# An antibody Fv against methylmalonyl-CoA/ethylmalonyl-CoA epimerase

A loop threonine, touched by both antibody chains at once, marked the centre of this site on methylmalonyl-CoA/ethylmalonyl-CoA epimerase. Every structure and outcome we will look at was computed, and none was measured in an experiment.

The target: MIKVEVTMEILQVAQHADDLDRASAFYEMLLGGPPAACNTTAGVLYFNVGRSRLLLDAAAPSCTFSFLVDDVRQSIERMHTLGVEVVDEPHVVFTHTDDTLGPAGNDEWLALIRDSEGNTVGLISHEPRHDP

The starting Fv: VH: QVQLVQSGAEVKKPGASVKVSCKASGYSFRYGVTNWVRQAPGQGLEWIGWISIFYGKPKYNEKFKGRVTMTRDTSISTAYMELSRLRSDDTAVYYCATVDGGPKSGLLYWGQGTLVTVSS VL: DIQMTQSPSSLSASVGDRVTITCKASQNILNGLAWFQQKPGKAPKALIYSASTLTSGVPSRFSGSGSGTDFTLTISSLQPEDFATYYCQQARQLPTTFGQGTKLEIK

The predicted pose of the binder on its target:
């Protein structure tokens, strides 16, 4: 039996939000559920995202990160319908030829949207390759 | 022991400015958020704004935007609130209060208050 | 802005009484509600945060309940030191706002 040491995990991503009410509405729509916690006297709003949490922080600087989604093209169709700004339309950024960065045999699809606070947010999906 | 010690009472004329200080001890000031709340005589509590000490970034109640400035000096564990263009209805006790114990905590620790009197 | 309305504005009670103070928010604030006690000439003292969590050092006769728009502070057996003004505060949306206060007086 091979044991590995406990590894670091990304527990939290902190993202800037000027208006926590507006951010709450946006991320409830995007993530499909209500916030886990809100404390406006500390300027914070939390959403659970898988094993991690998204912190919307009224004092934090803006950052960039990407959510894993099932189908980025479908997600972007939804964003267009809801009037969300699409910064970059879905496109393949590279192919996973082995398992180093993601599941082999898949293309990595990326799109960029603008959230309610002006941040750029990535959406990534892993789609099976389509050989012509 | 957590303490928030505020500067002394002030008497001002309409149109002047006042700067109230709030010196903190006994908790992690650097990573806290200092709120400012006022209470006019015989009245309830009104939130003015807060400042994130780590980021140095304030957030103001729109009622006071344009007249209030919040700053801090981490080297002396002190937060400041300055209110300008004072008028008689700004007469109140001004409190600093901190959020401690994490993002779900209330305003657990309060300064003793600073009476600001604005009279013609 | 979210308005916080307390009931009653004042009440008289005797030592040993069970006292209930309510707070209504003009819109859903989930559990983002705090309760404070204030005595004349003193700063407010935190009693409860997140609607029902007792602040360290606060006697267990104080309890909070509710979520959404309707919240209650209960003192199960009133003590002489409990005569004060009580405020609720919503911490869901900026500007954070306080109720107008409930003055609790000795009968």
């Amino acid at each position: 039996m091979i044991k590995v040491e406990v590894t670091m995990e990304i527990l939290q991503v902190a993202q800037h939000a000027d208006d926590l009410d507006r951010a709450s509405a946006f991320y409830e729509m995007l993530l499909g559920g209500p916030p886990a916690a809100c404390n406006t006297t500390a300027g914070v709003l939390y959403f659970n995202v898988g094993r991690s949490r998204l912190l919307l922080d009224a004092a934090a600087p803006s950052c960039t990160f990407s959510f894993l989604v099932d189908d980025v093209r479908q997600s972007i169709e939804r964003m267009h319908t809801l009037g969300v700004e699409v910064v970059d339309e879905p496109h393949v950024v590279f192919t996973h030829t082995d398992d180093t960065l993601g599941p082999a045999g898949n293309d990595e699809w990326l799109a960029l949207i603008r959230d309610s606070e002006g941040n750029t947010v990535g959406l990534i999906s892993h789609e099976p390759r389509h050989d012509p | 022991q957590v303490q928030l010690v505020q500067s002394g009472a002030e008497v001002k004329k309409p149109g002047a400015s006042v700067k109230v200080s709030c010196k903190a001890s006994g908790y992690s000031f650097r990573y806290g958020v200092t709120n400012w709340v006022r209470q006019a005589p015989g009245q309830g509590l009104e939130w003015i704004g807060w400042i994130s000490i780590f980021y140095g970034k304030p957030k103001y109640n729109e009622k006071f935007k344009g007249r209030v400035t919040m700053t801090r000096d981490t080297s002396i564990s002190t937060a400041y609130m300055e209110l300008s263009r004072l008028r008689s209805d700004d007469t109140a006790v001004y409190y600093c209060a901190t959020v401690d114990g994490g993002p779900k905590s209330g305003l657990l620790y309060w300064g003793q208050g600073t009476l600001v009197t604005v009279s013609s | 802005d979210i308005q916080m309305t307390q009931s009653p504005s004042s009440l008289s009670a005797s030592v040993g009484d069970r006292v209930t103070i309510t707070c209504k928010a003009s819109q859903n604030i989930l559990n983002g509600l705090a309760w404070f006690q204030q005595k004349p000439g003193k700063a407010p003292k935190a009693l409860i945060y997140s609607a029902s969590t007792l602040t360290s050092g606060v006697p267990s006769r104080f309890s909070g309940s509710g979520s959404g728009t309707d919240f209650t502070l209960t003192i199960s057996s009133l003590q002489p030191e409990d005569f004060a003004t009580y405020y609720c505060q919503q911490a869901r949306q900026l500007p954070t706002t306080f109720g107008q206060g409930t003055k609790l007086e000795i009968k």

Numbering runs sequentially along each chain. Binder residues carry HC or LC, for heavy or light chain, and residues named without either belong to the target.

That threonine was Thr41, in a loop with Thr40 and Ala42. Nearby lay a second loop, Ala58 to Pro61, and a helical surface bearing Asp21, Ser24 and Glu28. Each mutant was built on the best design so far, the working design, and compared with it.

## HC V33I

We begin in CDR-H1, where HC Val33 rested against Ala42. Isoleucine there was predicted to be deleterious. The mutant could not be placed reliably on the target, so we can only suspect that the extra carbon crowded a close fit. Valine stayed.

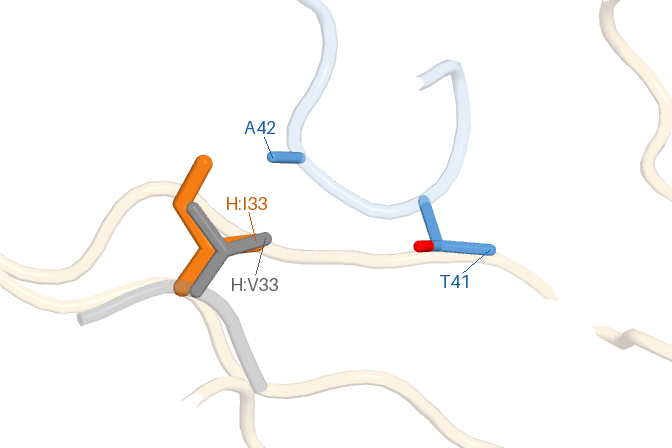
HC V33I, overlaid on the earlier pose near Thr41 and Ala42, with the old side chain gray, the new one orange and target residues blue. These views use one predicted model apiece and draw its polar contacts as dashes; the discussion ignores those that don't recur across predictions.

## LC A91Q and L94F

In CDR-L3, LC Ala91 hydrogen-bonded to Thr40 through its backbone, and LC Leu94 lay against the same threonine. With both substitutions, predicted binding was improved, and this became the working design.

LC Gln91 kept the backbone bonds and reached Thr41, while LC Phe94 spread across Leu20, Thr40 and Ala58, although LC Arg92 lost its contact with Cys38. The ring plausibly covered more nonpolar surface, but the credit belongs to the pair.

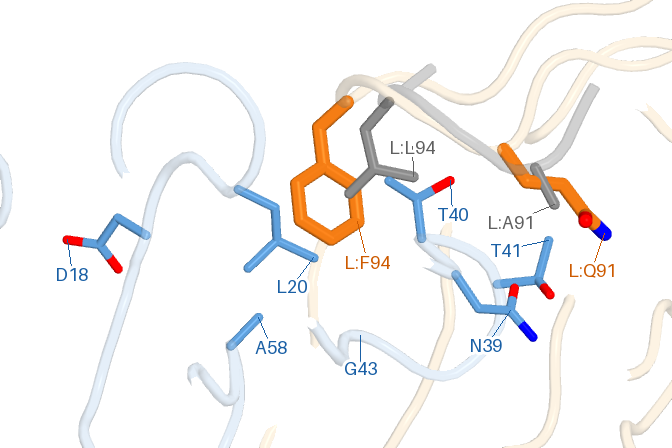
LC A91Q and L94F with Leu20, Thr40, Thr41 and Ala58.

## LC Q93T

Next door, LC Gln93 donated a hydrogen bond to Asp21. Threonine was predicted to be neutral. The shorter side chain only grazed Asp21 and Thr40, which suggests that the bond contributed little. The working design kept glutamine.

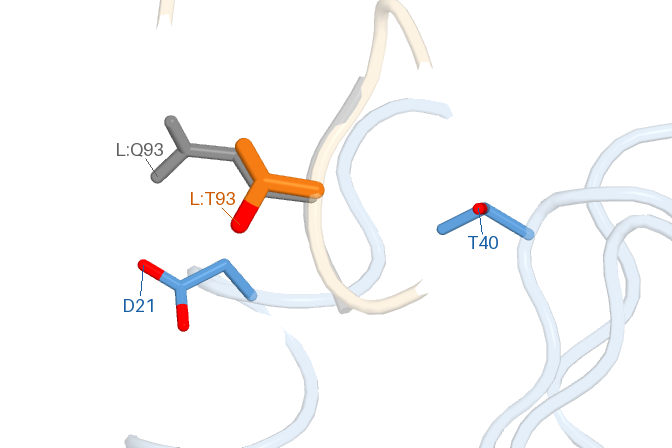
LC Q93T with Asp21 and Thr40.

## HC S52P and Y55S

Now consider CDR-H2. HC Ser52 just brushed Ala59, whereas HC Tyr55 covered Ala59, Ala60 and Pro61. Predicted affinity decreased sharply when both were replaced, and the mutant was discarded.

No dependable pose emerged. Serine could hardly have replaced a ring lying on alanines and proline, but the new proline may also have distorted the binder's loop.

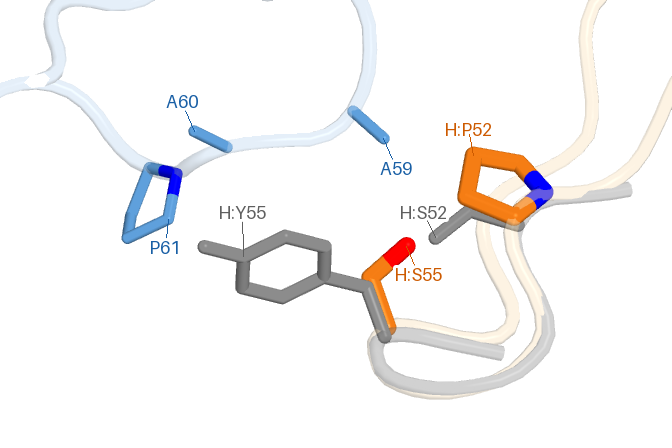
HC S52P and Y55S, overlaid on the earlier pose beside Ala59, Ala60 and Pro61.

## HC W50Y and K57N

HC Trp50, also in CDR-H2, hydrogen-bonded to the Thr40 backbone and pressed against Thr41, Gly43, Ala58 and Ala59. HC Lys57 leaned on Ala59. This pair of substitutions was predicted to be strongly deleterious and was dropped.

The binding geometry was left uncertain. Tyrosine probably could not reproduce the way the indole spanned both target loops, though the asparagine may share the blame.

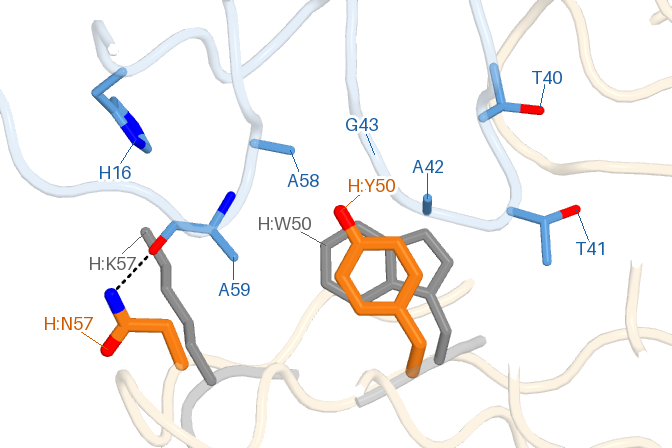
HC W50Y and K57N with Thr40, Thr41, Gly43, Ala58 and Ala59.

## HC Y55E and LC T96G

This mutant changed both chains, at HC Tyr55 over Ala59 to Pro61 and at LC Thr96, which touched Thr41 from CDR-L3. Predicted binding was greatly reduced, so neither substitution was kept.

Again there was no trustworthy pose. Glutamate would bring charge to a nonpolar patch, and glycine would leave a gap beside Thr41. Either could explain the loss.

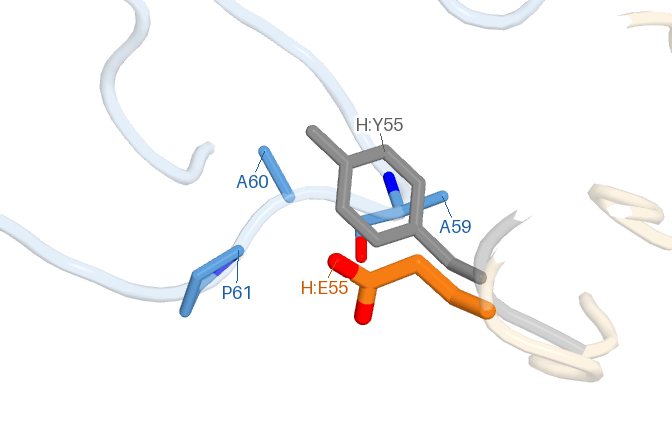
HC Y55E, overlaid on the earlier pose beside Ala59, Ala60 and Pro61.

## LC L30R

At the edge of the site, LC Leu30 of CDR-L1 made only glancing contact with Pro35. Arginine was predicted to be beneficial and joined the working design.

It formed a salt bridge with Glu28. The likely lesson is that a long, positive side chain could use an acidic partner to which leucine offered nothing.

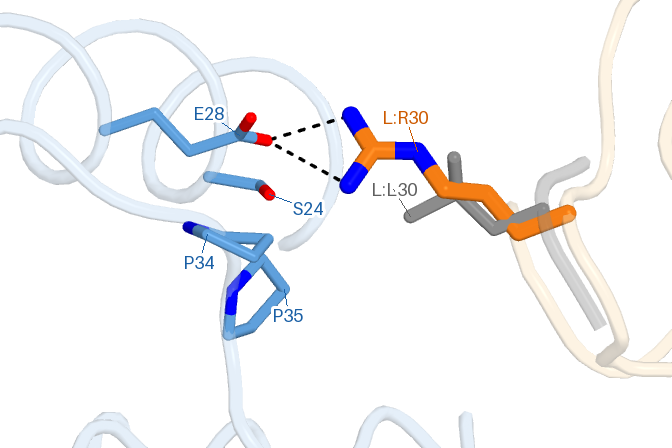
LC L30R with Ser24, Glu28, Pro34 and Pro35.

## HC K104I and LC G32N

HC Lys104 of CDR-H3 lay against Ala37, and LC Gly32 of CDR-L1 had no lasting contact with the target. With isoleucine and asparagine in their places, predicted affinity increased, and both were carried forward.

HC Ile104 touched Tyr46 as well as Ala37. LC Asn32 settled against Cys38 and hydrogen-bonded to its backbone, and LC Gln91 picked up Asn39. A hydrophobe beside an aromatic ring and an amide beside a backbone both make chemical sense, but we cannot separate their contributions.

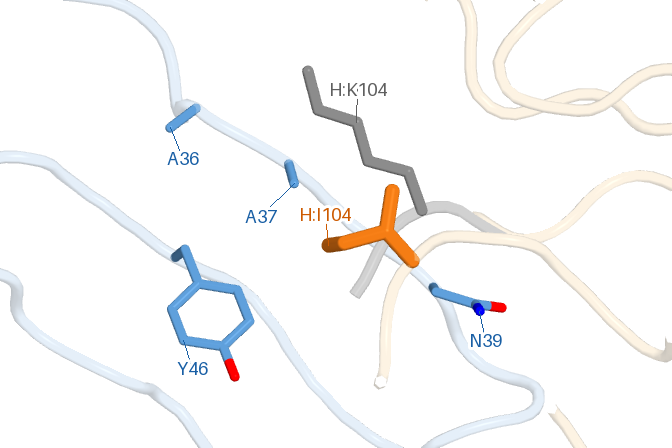
HC K104I with Ala37, Asn39 and Tyr46.

## HC P103K

HC Pro103, also in CDR-H3, sat against Val44 and Tyr46 and made a backbone hydrogen bond to Asn39. Lysine left predicted binding essentially unchanged.

The backbone bond survived, and the side chain traded Tyr46 for Ala42 while keeping Val44. It looked like an even exchange, and proline remained.

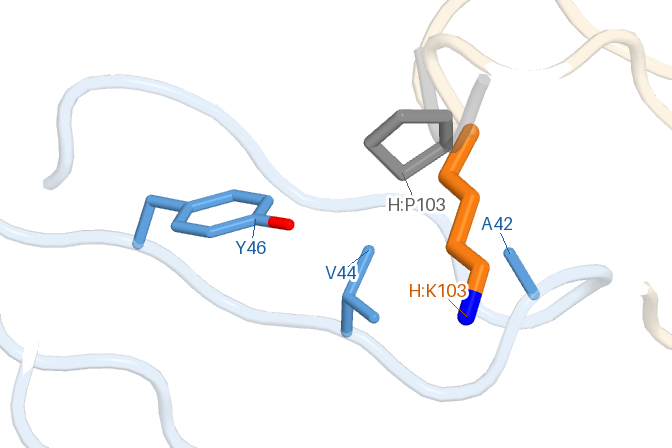
HC P103K with Ala42, Val44 and Tyr46.

## HC G106K and LC N32I

HC Gly106 of CDR-H3 skimmed Asn39, while LC Asn32 held the Cys38 backbone. Replacing them together caused a large decrease in predicted affinity, and the mutant was set aside.

HC Lys106 still hardly met Asn39, and LC Ile32 touched Cys38 without the hydrogen bond. HC Pro103 lost its bond to Asn39, and LC Arg92 let go of Ser24 and Glu28. New contacts from HC Trp50 to Ala42 and LC Gln91 to Thr41 evidently did not compensate. Such scattered changes suggest that the interface shifted, and either substitution could have caused that.

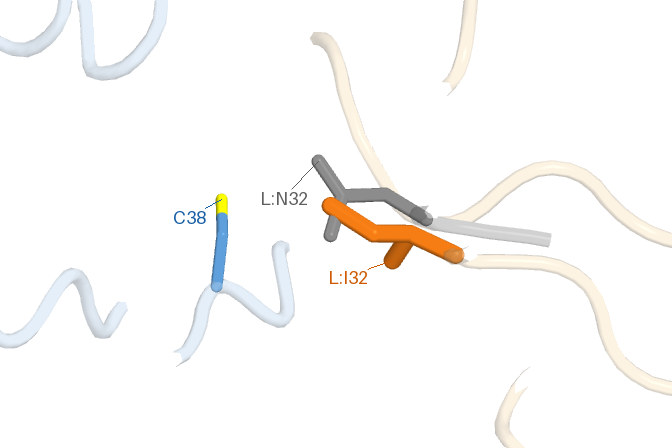
LC N32I with Cys38.

## LC R30N and R92E

Here we turn to charge. LC Arg30 paired with Glu28 and touched Pro35, while LC Arg92 of CDR-L3 formed salt bridges with Asp21 and Glu28 and a hydrogen bond to Ser24. Predicted binding was reduced by the two substitutions, so the arginines stayed.

LC Asn30 found no steady partner, LC Glu92 brought negative charge close to Asp21, and LC Asn32 lost its bond to Cys38. Repulsion had probably replaced attraction along the acidic helix.

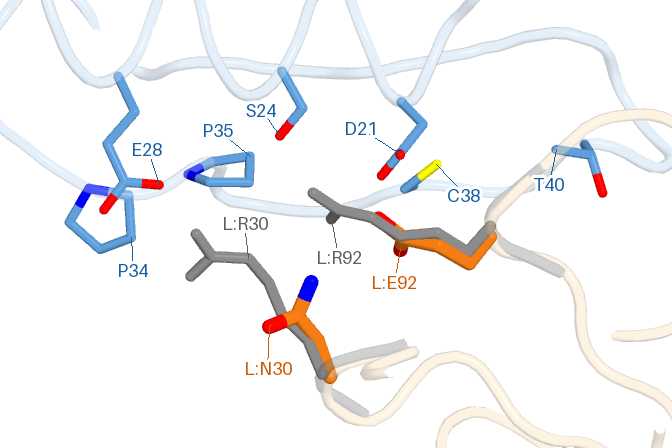
LC R30N and R92E with Asp21, Ser24, Glu28 and Pro35.

## LC Q91D and T96A

Back at the central loop, LC Gln91 touched Asn39 and bonded to Thr40 through its backbone, while LC Thr96 met Thr41. The combination of aspartate and alanine was predicted to be highly deleterious and was not retained.

The mutant had no convincing pose. Alanine had been tolerated at LC position 91 in the starting design, so short length alone seems an unlikely cause. Burying a charge there, or losing contact with Thr41 at LC position 96, is more plausible.

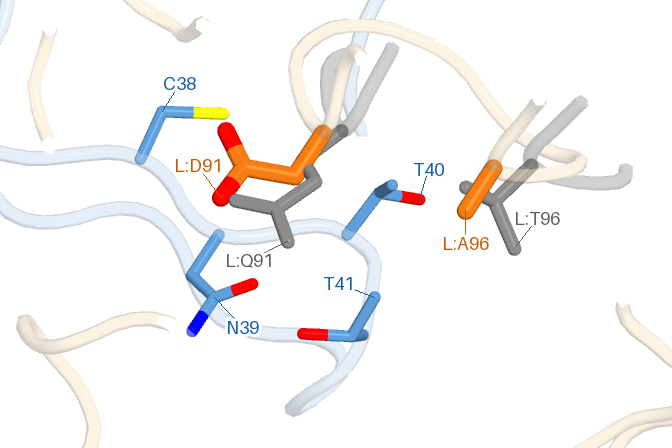
LC Q91D and T96A with Cys38, Asn39, Thr40 and Thr41.

## HC P103R

This substitution returned to HC Pro103, with its backbone bond to Asn39 and its contacts with Val44 and Tyr46. Arginine was predicted to be neutral, and the working design stood.

Like lysine, it preserved the bond and touched Ala42 and Val44, but it also formed a salt bridge with Asp57. The contacts do not explain why that brought no gain.

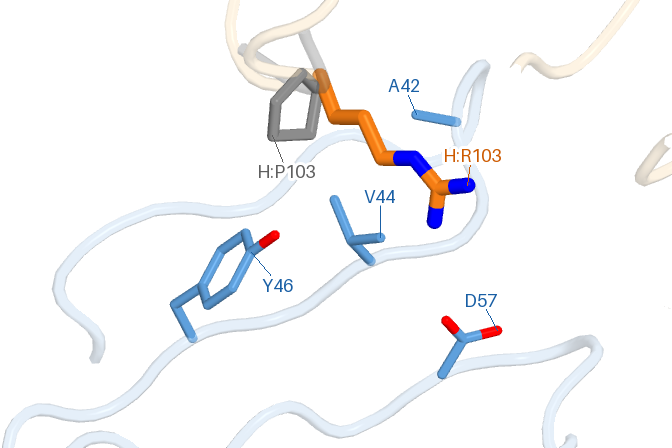
HC P103R with Ala42, Val44, Tyr46 and Asp57.

## LC T96S

LC Thr96, lying against Thr41, was changed to serine, which keeps the hydroxyl and removes a methyl group. Predicted affinity decreased, and threonine was retained.

Serine scarcely reached Thr40 or Thr41. Because this substitution stood alone, it suggests that the methyl supplied useful packing, consistent with the losses in the mutants carrying glycine or alanine here.

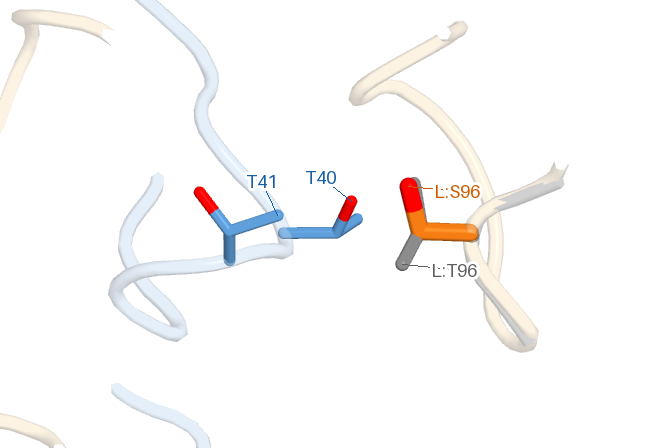
LC T96S with Thr40 and Thr41.

## What this target wants

The best design overall carried HC K104I together with LC L30R, G32N, A91Q and L94F. Its predicted binding was greatly improved over the start, although confidence in the modelled interface was only moderate.

Its sequence: VH: QVQLVQSGAEVKKPGASVKVSCKASGYSFRYGVTNWVRQAPGQGLEWIGWISIFYGKPKYNEKFKGRVTMTRDTSISTAYMELSRLRSDDTAVYYCATVDGGPISGLLYWGQGTLVTVSS VL: DIQMTQSPSSLSASVGDRVTITCKASQNIRNNLAWFQQKPGKAPKALIYSASTLTSGVPSRFSGSGSGTDFTLTISSLQPEDFATYYCQQQRQFPTTFGQGTKLEIK

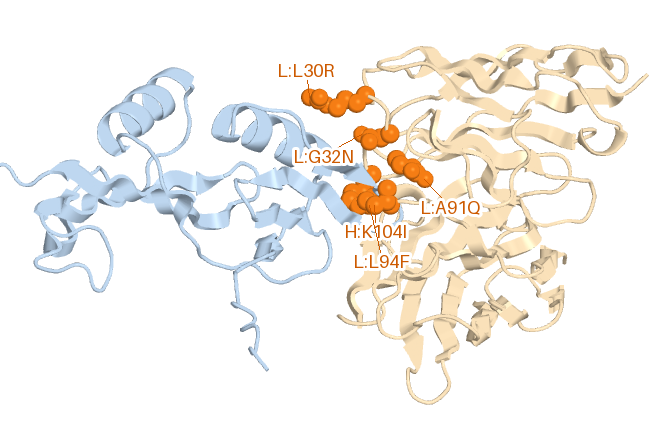
The final complex, with the target pale blue, the binder pale orange and side chains that differ from the start as orange spheres.

So what should we take away? The predictions favored a close fit around Thr40, Thr41 and Ala42, with valine at HC position 33, threonine at LC position 96 and backbone hydrogen bonds from an uncharged LC residue 91. HC Asn35 and HC Leu107 also met Thr41 but were never varied. Aromatic rings at HC positions 50 and 55 and LC position 94 suited the surface from Ala58 to Pro61, though all were tested only in paired substitutions.

Around that core, the predictions favored arginines at LC positions 30 and 92, facing the acidic helix. Also from a paired change came an amide at LC position 32 for the Cys38 backbone and a hydrophobe at HC position 104 for Ala37 and Tyr46. LC position 93 and HC position 103 tolerated the alternatives tried.

The predictions argued against extra bulk beside Ala42 and against trimming the side chain that met Thr41 from LC position 96. More tentatively, they disfavored replacing the CDR-H2 aromatics and placing acidic side chains near Asp21, the central loop or the alanine-rich patch.